# Shaping a minibinder for a bacterial STAS domain protein

The target is a bacterial STAS domain-containing protein. Its binding site combines helices near the end of the chain with loops near the beginning, offering hydrophobic side chains bordered by charged and polar ones.

Target sequence: MNTPSARLLVLAGEKFSCIKIVGRANFVSSLDFKTLVNELRRRGQDYLVLDLSECALMDSTFLGVLAGLGLKNSAAQKDPCDGGIELLNPNTRISELLENLGVLHLFKVTEGPLKPPPGAESLTPAPLNHSKEEVTRACLEAHRALMDINPANVSKFKDVAQFLAENLKSRKPGE

Starting minibinder, 65 residues: MTEEELDAMTDEEFDKYFRQEVKEYKRKKKNGELTNKERDDFAFAVPFALMDGIPEYFELVKELN

Computed backbone of the complex, before any changes:
């Protein structure tokens, strides 16, 4: 019944990093994933291989976080296809989700065996505690990213985004 | 509801829970009875409702706007 959130297995290399996602990537994994990617970027590692060979499903929150990270790389570079994120071995369901949301173009999709990065260091991401506000904000931002990238997503997600935005607004009556 | 309590529910239990919470939220919002705690607790349940991609849950949230 209750499927555990996906596990993230990390090989941090000199030229690129590999993140393997095992299981079902949902909003919980998306928060940890975003933190991990931002940390790798801060260490100067801009290219990411996401090993999806054992990733069964993604929800819209995870897809939105992923698309937002792909959009950031695309905006920093002139070549949209060189967004710095490679999706290795996605299953048909995940590929169809990305295509239906109109965000597949942000990524390089490849098949085949993983080639470990040279000089790879295995990392175990620490579990993070996330406040209800952080969860709500991450969910809102993920769905905004999907709407910003592809206007066809606006009708799908605008009402959820509006609801979450109003909740966040009421928590901060003024700074 | 805590994250652990929501995670412990079966799909059928969560469906009943979420639909009832939407109904109560809508009623309390209309009557001016919502507390900040109730707003926060319900907003936290929304990401859980979205995990399975059920279109009906998106429509239920739309009714609250």
């Amino acid at each position: 019944m209750n499927t555990p959130s996906a596990r993230l297995l990390v090989l941090a290399g000199e030229k690129f990093s590999c993140i393997k996602i095992v299981g079902r990537a949902n909003f919980v994994s998306s928060l940890d994933f975003k933190t991990l990617v931002n940390e790798l970027r801060r260490r100067g590692q801009d290219y990411l291989v996401l090993d999806l060979s054992e990733c069964a499903l993604m929800d819209s929150t995870f897809l939105g976080v992923l698309a937002g990270l792909g959009l950031k790389n695309s905006a920093a570079q002139k070549d949209p296809c060189d967004g710095g994120i490679e999706l290795l071995n996605p299953n048909t369901r995940i590929s169809e989700l990305l295509e239906n949301l109109g965000v597949l173009h942000l990524f390089k999709v490849t098949e085949g065996p993983l080639k470990p990065p040279p000089g790879a260091e295995s990392l175990t991401p620490a579990p993070l505690n996330h406040s209800k506000e952080e969860v709500t904000r991450a969910c809102l931002e993920a769905h905004r990213a999907l709407m910003d990238i592809n206007p066809a997503n606006v009708s799908k997600f605008k009402d959820v985004a509006q609801f979450l935005a109003e909740n966040l607004k009421s928590r901060k009556p003024g700074e | 509801m805590t994250e652990e309590e929501l995670d412990a529910m079966t799909d059928e239990e969560f469906d009943k829970y979420f639909r009832q919470e939407v109904k109560e939220y809508k009623r309390k919002k209309k009557n001016g009875e919502l507390t900040n705690k109730e707003r926060d607790d319900f907003a936290f349940a929304v990401p859980f409702a979205l995990m399975d991609g059920i279109p009906e849950y998106f429509e239920l949230v739309k009714e609250l706007n």

All structures and binding effects here are computed, not measured. Each design mutates the best sequence so far, called the working design.

## The target's loops and the polar rim

Q: Binder Met51, in helix 3, lies against target Asn26 and Phe27. Could you say whether M51Q is a favourable change?

A: Yes, it is predicted to be highly favourable, and it joins the working design. Gln51 hydrogen-bonds to target Asn26 and touches Asp59, while binder Tyr25 and Asn36 gain hydrogen bonds elsewhere. An amide probably suits these polar loop residues better than methionine does.

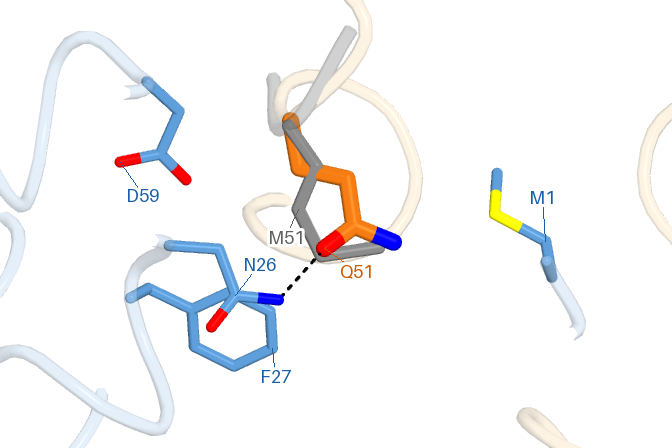
M51Q beside target Asn26, Phe27 and Asp59, with the old side chain gray, the new one orange and target residues blue. Each close-up shows one of several predicted models, with close polar atoms joined by dashes; the text counts only contacts that most of the models share.

Q: Binder Asn36 nestles among target Arg171, Lys172 and Glu175, hydrogen-bonding to the Lys172 backbone, and binder Lys62 touches target Asp159. Does the N36Y, K62S variant hold on as well as before?

A: No, it is expected to hold on less well. Tyr36 reaches only Lys172 and loses the hydrogen bonds, while Ser62 still meets Asp159. Position 36 looks the likelier culprit, though the pair is not separated.

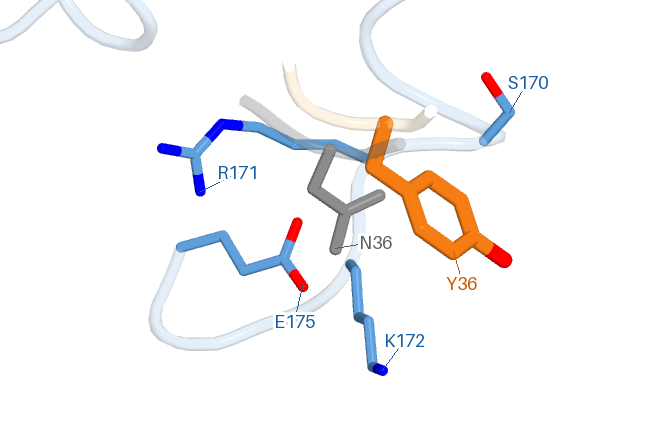
N36Y with target Ser170, Arg171, Lys172 and Glu175.

Q: Binder Met1 hydrogen-bonds through its backbone to target Lys132. After M1Y, how well does the design bind?

A: Much less well, by prediction. The backbone bond survives, but binder Asn36 loses touch with target Arg171 and Glu175. The local contacts do not explain so large a drop.

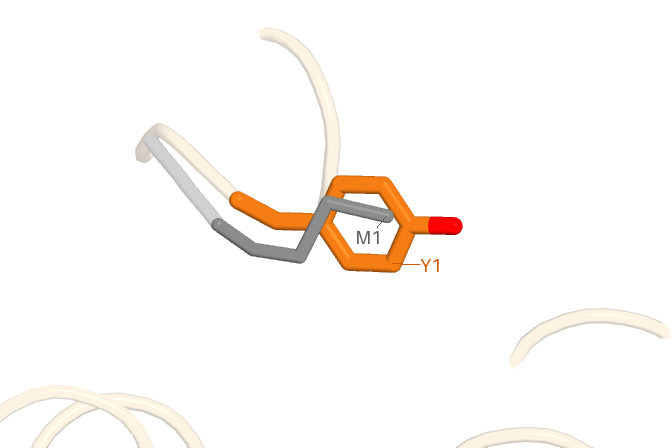
M1Y, with no target residue close enough to draw.

## Around target Val160

Q: Binder Leu50 rests against target Val160. Does L50V raise, lower or preserve binding?

A: It preserves predicted binding, and the working design keeps leucine. The shorter valine only grazes Val160, suggesting that a snug fit here is not essential.

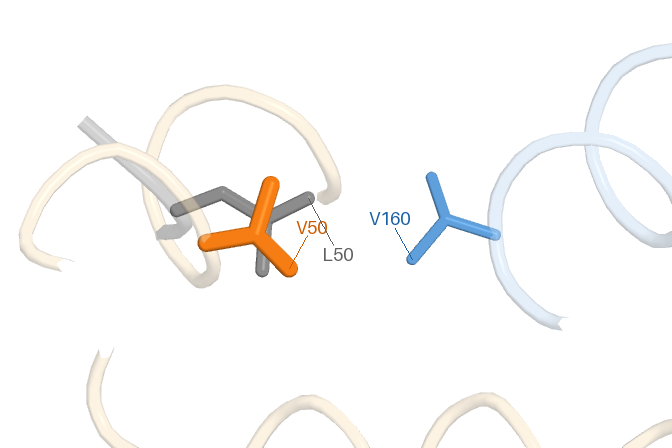
L50V next to target Val160.

Q: Binder Phe58, in helix 4, also touches target Val160. Verdict on F58M?

A: Neutral in the model, and not carried forward. Met58 leans on target Phe157 instead, so a flexible hydrophobic chain can apparently stand in for the ring.

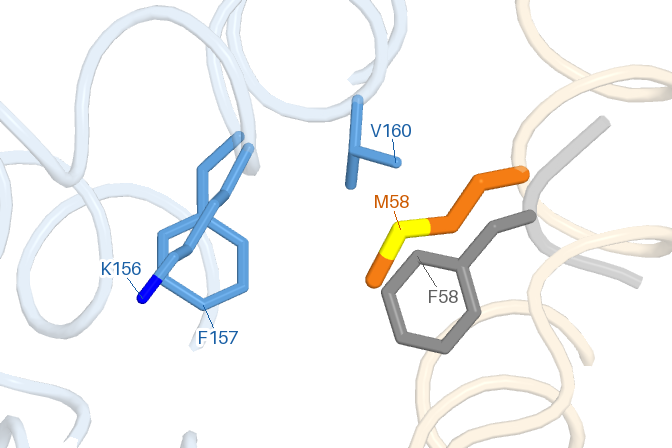
F58M with target Lys156, Phe157 and Val160.

## From target Arg171 to Phe163

Q: Binder Asn36 holds the target's tail around Lys172, and binder Asp40 forms a salt bridge with target Arg171. Do N36Y and D40E together help or hurt?

A: They are predicted to hurt badly. The binder can no longer be placed reliably, so its new contacts are unknown. Two larger side chains may crowd this polar patch.

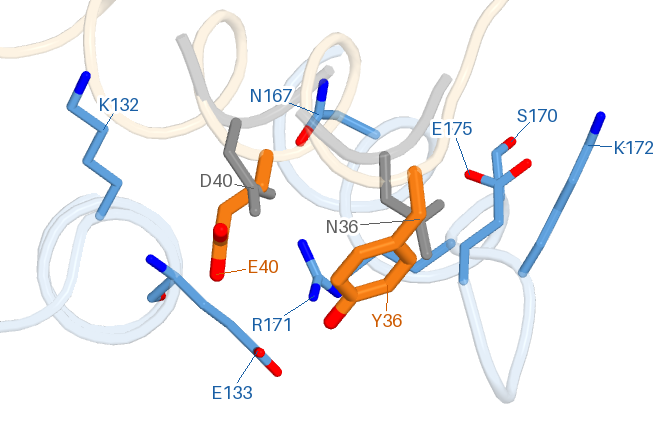
N36Y and D40E laid onto the earlier design's pose, near target Lys132, Arg171, Lys172 and Glu175.

Q: Binder Val46, in helix 3, sits against target Phe163. Would you call V46S favourable?

A: No, the prediction is strongly unfavourable, with no trustworthy arrangement of the complex. A small, polar serine probably makes a poor cover for the aromatic ring.

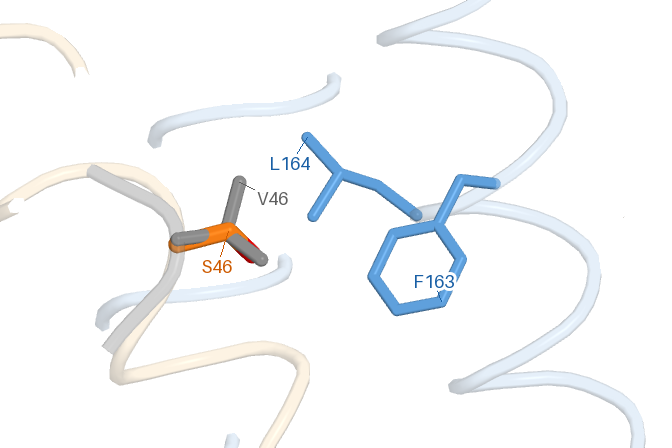
V46S laid onto the earlier design's pose, beside target Phe163 and Leu164.

Q: Binder Leu64 meets target Phe163 from helix 4. Does the L64K variant still hold the target as well?

A: No, its computed hold is far weaker, and its position becomes uncertain. The likely cost is putting a charge where a hydrophobic side chain shields the ring.

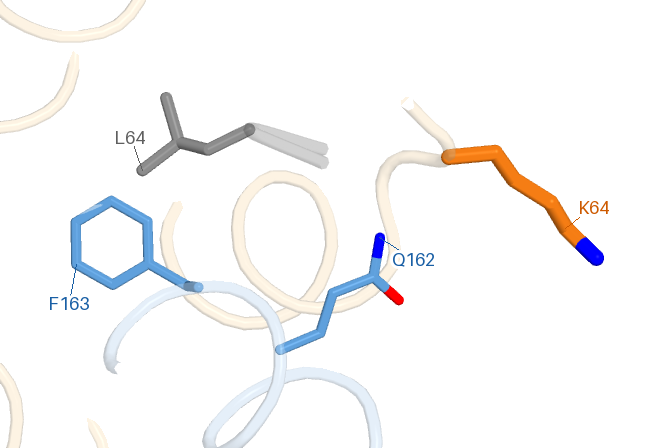
L64K laid onto the earlier design's pose, beside target Gln162 and Phe163.

Q: Binder Phe14, in helix 2, has no lasting target contact, while binder Val61 touches target Val160 and Phe163. How well does the design bind after F14W and V61L?

A: Much less well, the model suggests. Trp14 reaches target Met1, and Leu61 keeps Val160 but loses Phe163. Extra bulk may disturb how the helices fit together, though neither mutation can be blamed alone.

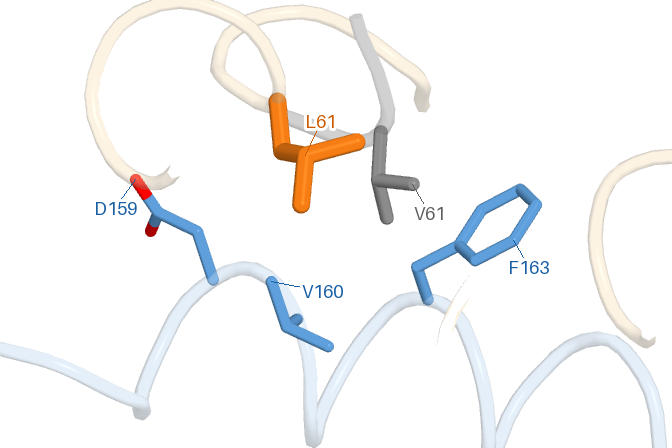
V61L with target Asp159, Val160 and Phe163.

Q: Binder Ala43, in helix 3, lies against target Thr136. Consider A43Y: does it raise, lower or preserve binding?

A: It lowers predicted binding sharply, leaving no dependable docking geometry. A space that suits a methyl group probably cannot take a tyrosine ring.

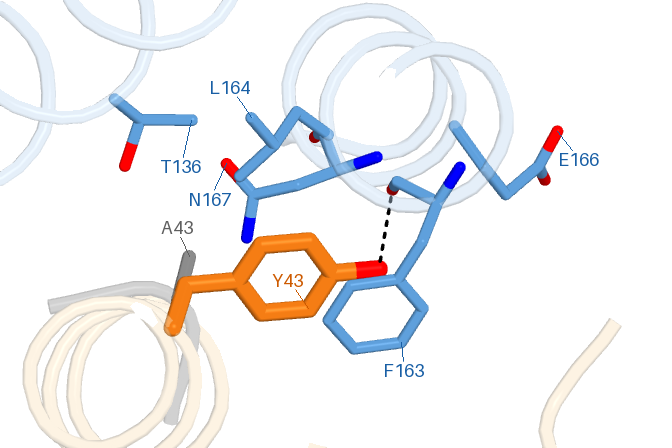
A43Y among target Thr136, Phe163, Leu164 and Asn167.

## Behind the interface and along helix 3

Q: Binder Phe14 makes no consistent contact with the target. What is the verdict on F14I alone?

A: Highly detrimental, as computed. Ile14 also stays off the target, and binder Met1 loses its hydrogen bond to target Lys132. The contacts explain little, but phenylalanine may support the binder's own fold.

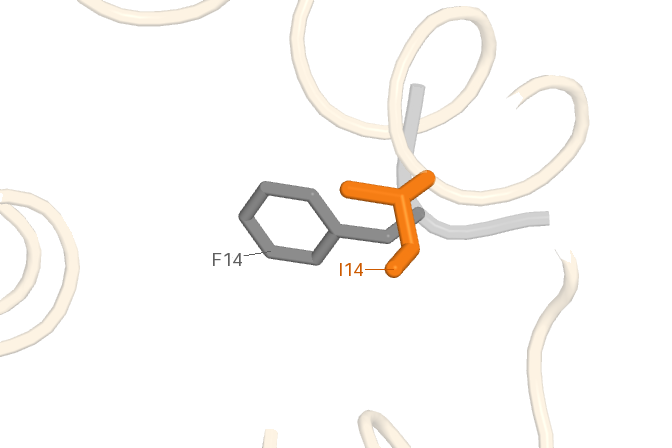
F14I, with the old binder laid onto the new pose and no target residue close enough to draw.

Q: Binder Asn36 touches target Arg171 and hydrogen-bonds with Lys172 and Glu175. Does N36A help or hurt?

A: It hurts modelled binding greatly. Ala36 has no stable target contact, and binder Arg39 loses its hydrogen bond to the backbone of target Ser170. Taken with the tyrosine designs, this suggests that the small amide secures the target's tail.

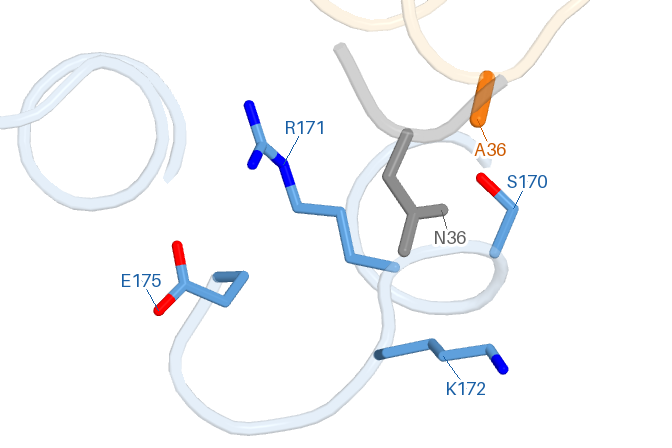
N36A with target Ser170, Arg171, Lys172 and Glu175.

Q: Binder Val46 contacts target Phe163. Is V46I a favourable change?

A: No, it is predicted to be unfavourable. Ile46 keeps Phe163 and adds target Leu164, but binder Tyr25 and Asn36 lose hydrogen bonds. The extra carbon may nudge those contacts apart. Since serine also fares poorly, both size and hydrophobicity seem to matter.

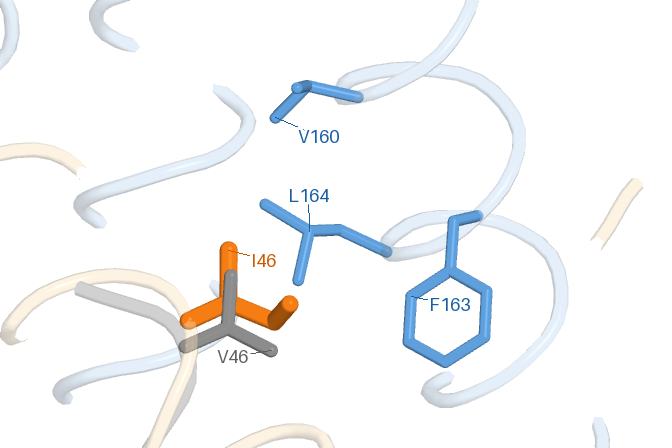
V46I with target Val160, Phe163 and Leu164.

Q: Neither binder Phe14 nor Ala49, in helix 3, regularly touches the target. After F14L and A49E, how well does the design bind?

A: Far less well, according to the model. Both new residues stay off the target, yet the binder shifts and its Asp41 loses a salt bridge to target Lys132. Either mutation might upset the binder's internal packing.

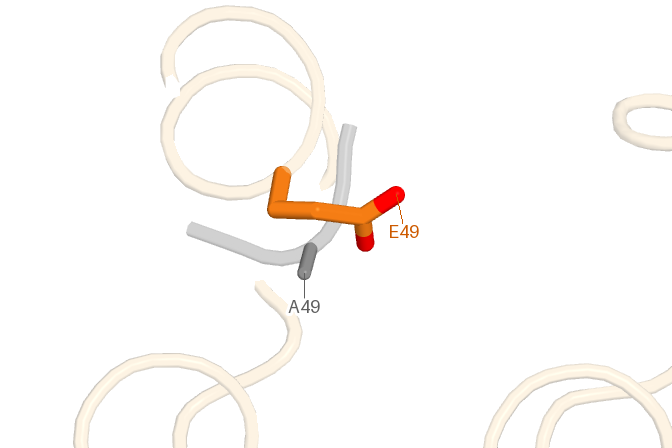
A49E, with the old binder laid onto the new pose and no target residue close enough to draw.

## The target's aromatic residues and their charged neighbours

Q: Binder Asp40 pairs with target Arg171, and binder Leu64 touches target Phe163. Do D40E and L64W raise, lower or preserve binding?

A: They lower computed binding. Glu40 keeps the salt bridge and adds target Lys132, and Trp64 still meets Phe163, but binder Val61 loses that ring. Crowding is plausible, from either mutation.

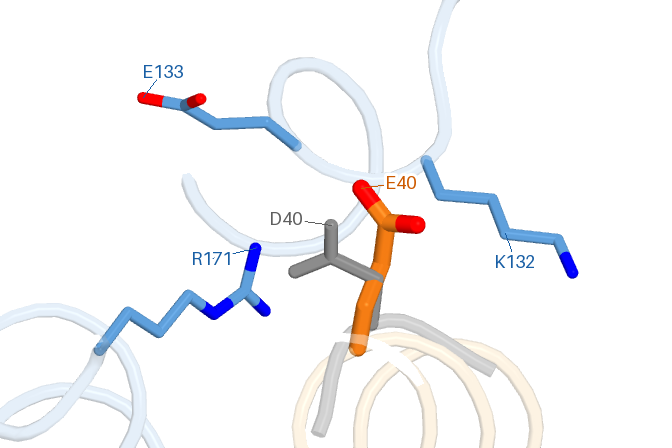
D40E with target Lys132, Glu133 and Arg171.

Q: Binder Phe44 lies among target Phe27, Lys132 and Val135. Binder Asn65 touches target Gln162 and hydrogen-bonds to the backbone of Asp159 and Phe163. Verdict on F44Y with N65R?

A: Very detrimental in the prediction. Tyr44 keeps the same neighbours, while Arg65 trades the backbone bonds for a salt bridge to Asp159 and a hydrogen bond to Gln162. Burying a hydroxyl or losing the backbone bonds could be costly, but the contacts do not settle it.

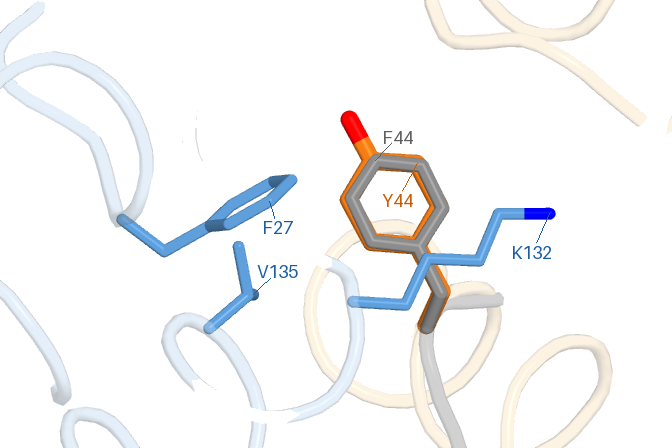
F44Y with target Phe27, Lys132 and Val135.

Q: In helix 3, binder Ala45 has no regular target partner, while binder Pro47 touches target Phe27 and Cys139. Do A45V and P47G help or hurt?

A: They help predicted binding greatly, and both enter the working design. Val45 stays off the target and Gly47 only brushes Phe27. The gains lie elsewhere: binder Glu3 hydrogen-bonds to target Asn26, binder Asp40 touches target Glu133, and binder Asp52 forms a salt bridge with target Arg93. Removing proline may let the helix settle differently, and valine may improve internal packing, but the credit belongs to the pair.

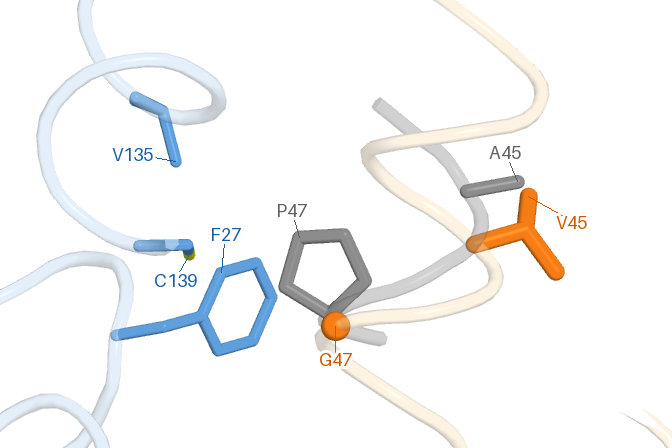
P47G and A45V with target Phe27, Val135 and Cys139.

Q: Binder Asp40 now touches target Glu133 as well as pairing with Arg171. Could you say whether D40Y is favourable?

A: No, it is expected to be strongly unfavourable. Tyr40 contacts target Glu133 and Leu168, but the salt bridge disappears, as does one between binder Lys29 and target Glu166. The added packing apparently cannot replace the charge pairing.

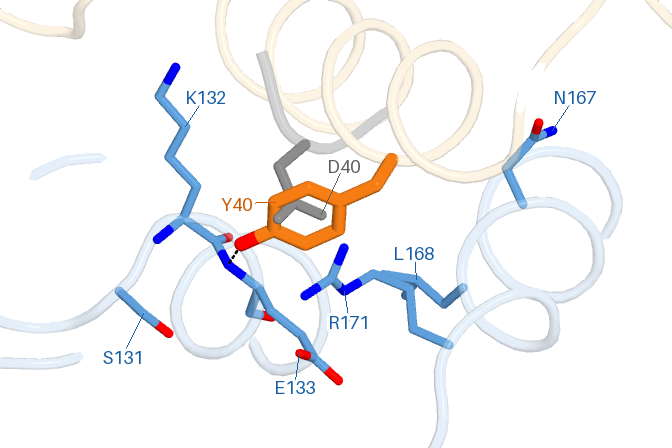
D40Y with target Glu133, Leu168 and Arg171.

Q: Binder Asn65 bonds to the target backbone at Asp159 and Phe163 and rests beside Gln162. Does the N65Y variant hold on as well as before?

A: Yes, about as well in the model, and the working design keeps asparagine. Tyr65 lies against all three residues and hydrogen-bonds to Asp159, which may offset the lost backbone bonds.

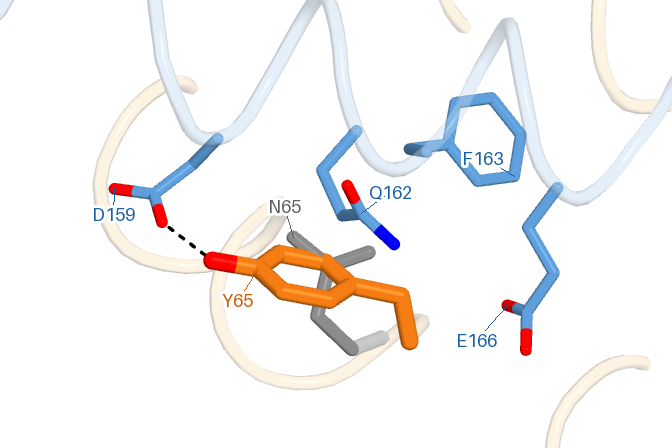
N65Y with target Asp159, Gln162, Phe163 and Glu166.

## The whole interface

The best design carries M51Q, A45V and P47G. It is predicted to bind far better than the start, with a confidently modelled interface.

Final sequence: MTEEELDAMTDEEFDKYFRQEVKEYKRKKKNGELTNKERDDFAFVVGFALQDGIPEYFELVKELN

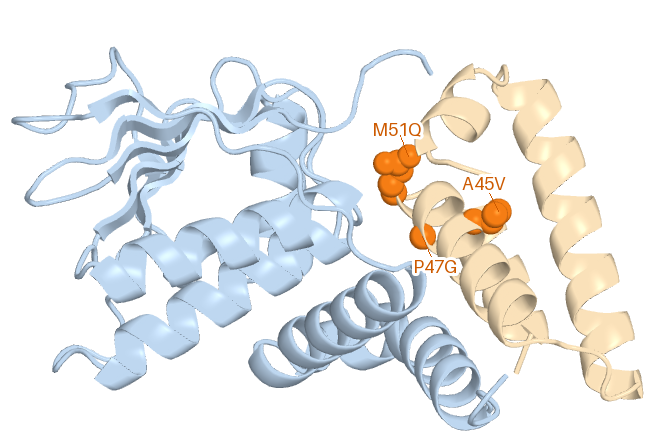
The final complex, with the target pale blue, the binder pale orange and the side chains changed by M51Q, A45V and P47G as orange spheres.

So what does this target want? The predictions favour a hydrophobic centre, with binder Tyr25, Phe42, Val46, Val61 and Leu64 around target Phe163, and binder Phe44 and Phe48 against target Phe27. Size seems to matter: binder position 46 prefers valine to serine or isoleucine, and position 43 prefers alanine to tyrosine. Valine at 45 with glycine at 47 is favoured as a pair.

At the rim, they favour matched polar partners: binder Gln51 with target Asn26, binder Asn36 with the target's tail, and binder Asp40, Asp41 and Asp52 with target Arg171, Lys132 and Arg93, respectively. Binder positions 50, 58 and 65 have some latitude, accepting valine, methionine and tyrosine in that order.

The predictions argue against swapping the hydrophobic residues beside target Phe163 for polar or charged ones, and against removing the binder's amide at 36 or acid at 40. They also favour keeping binder Met1 and Phe14, whose importance is easy to miss from target contacts alone.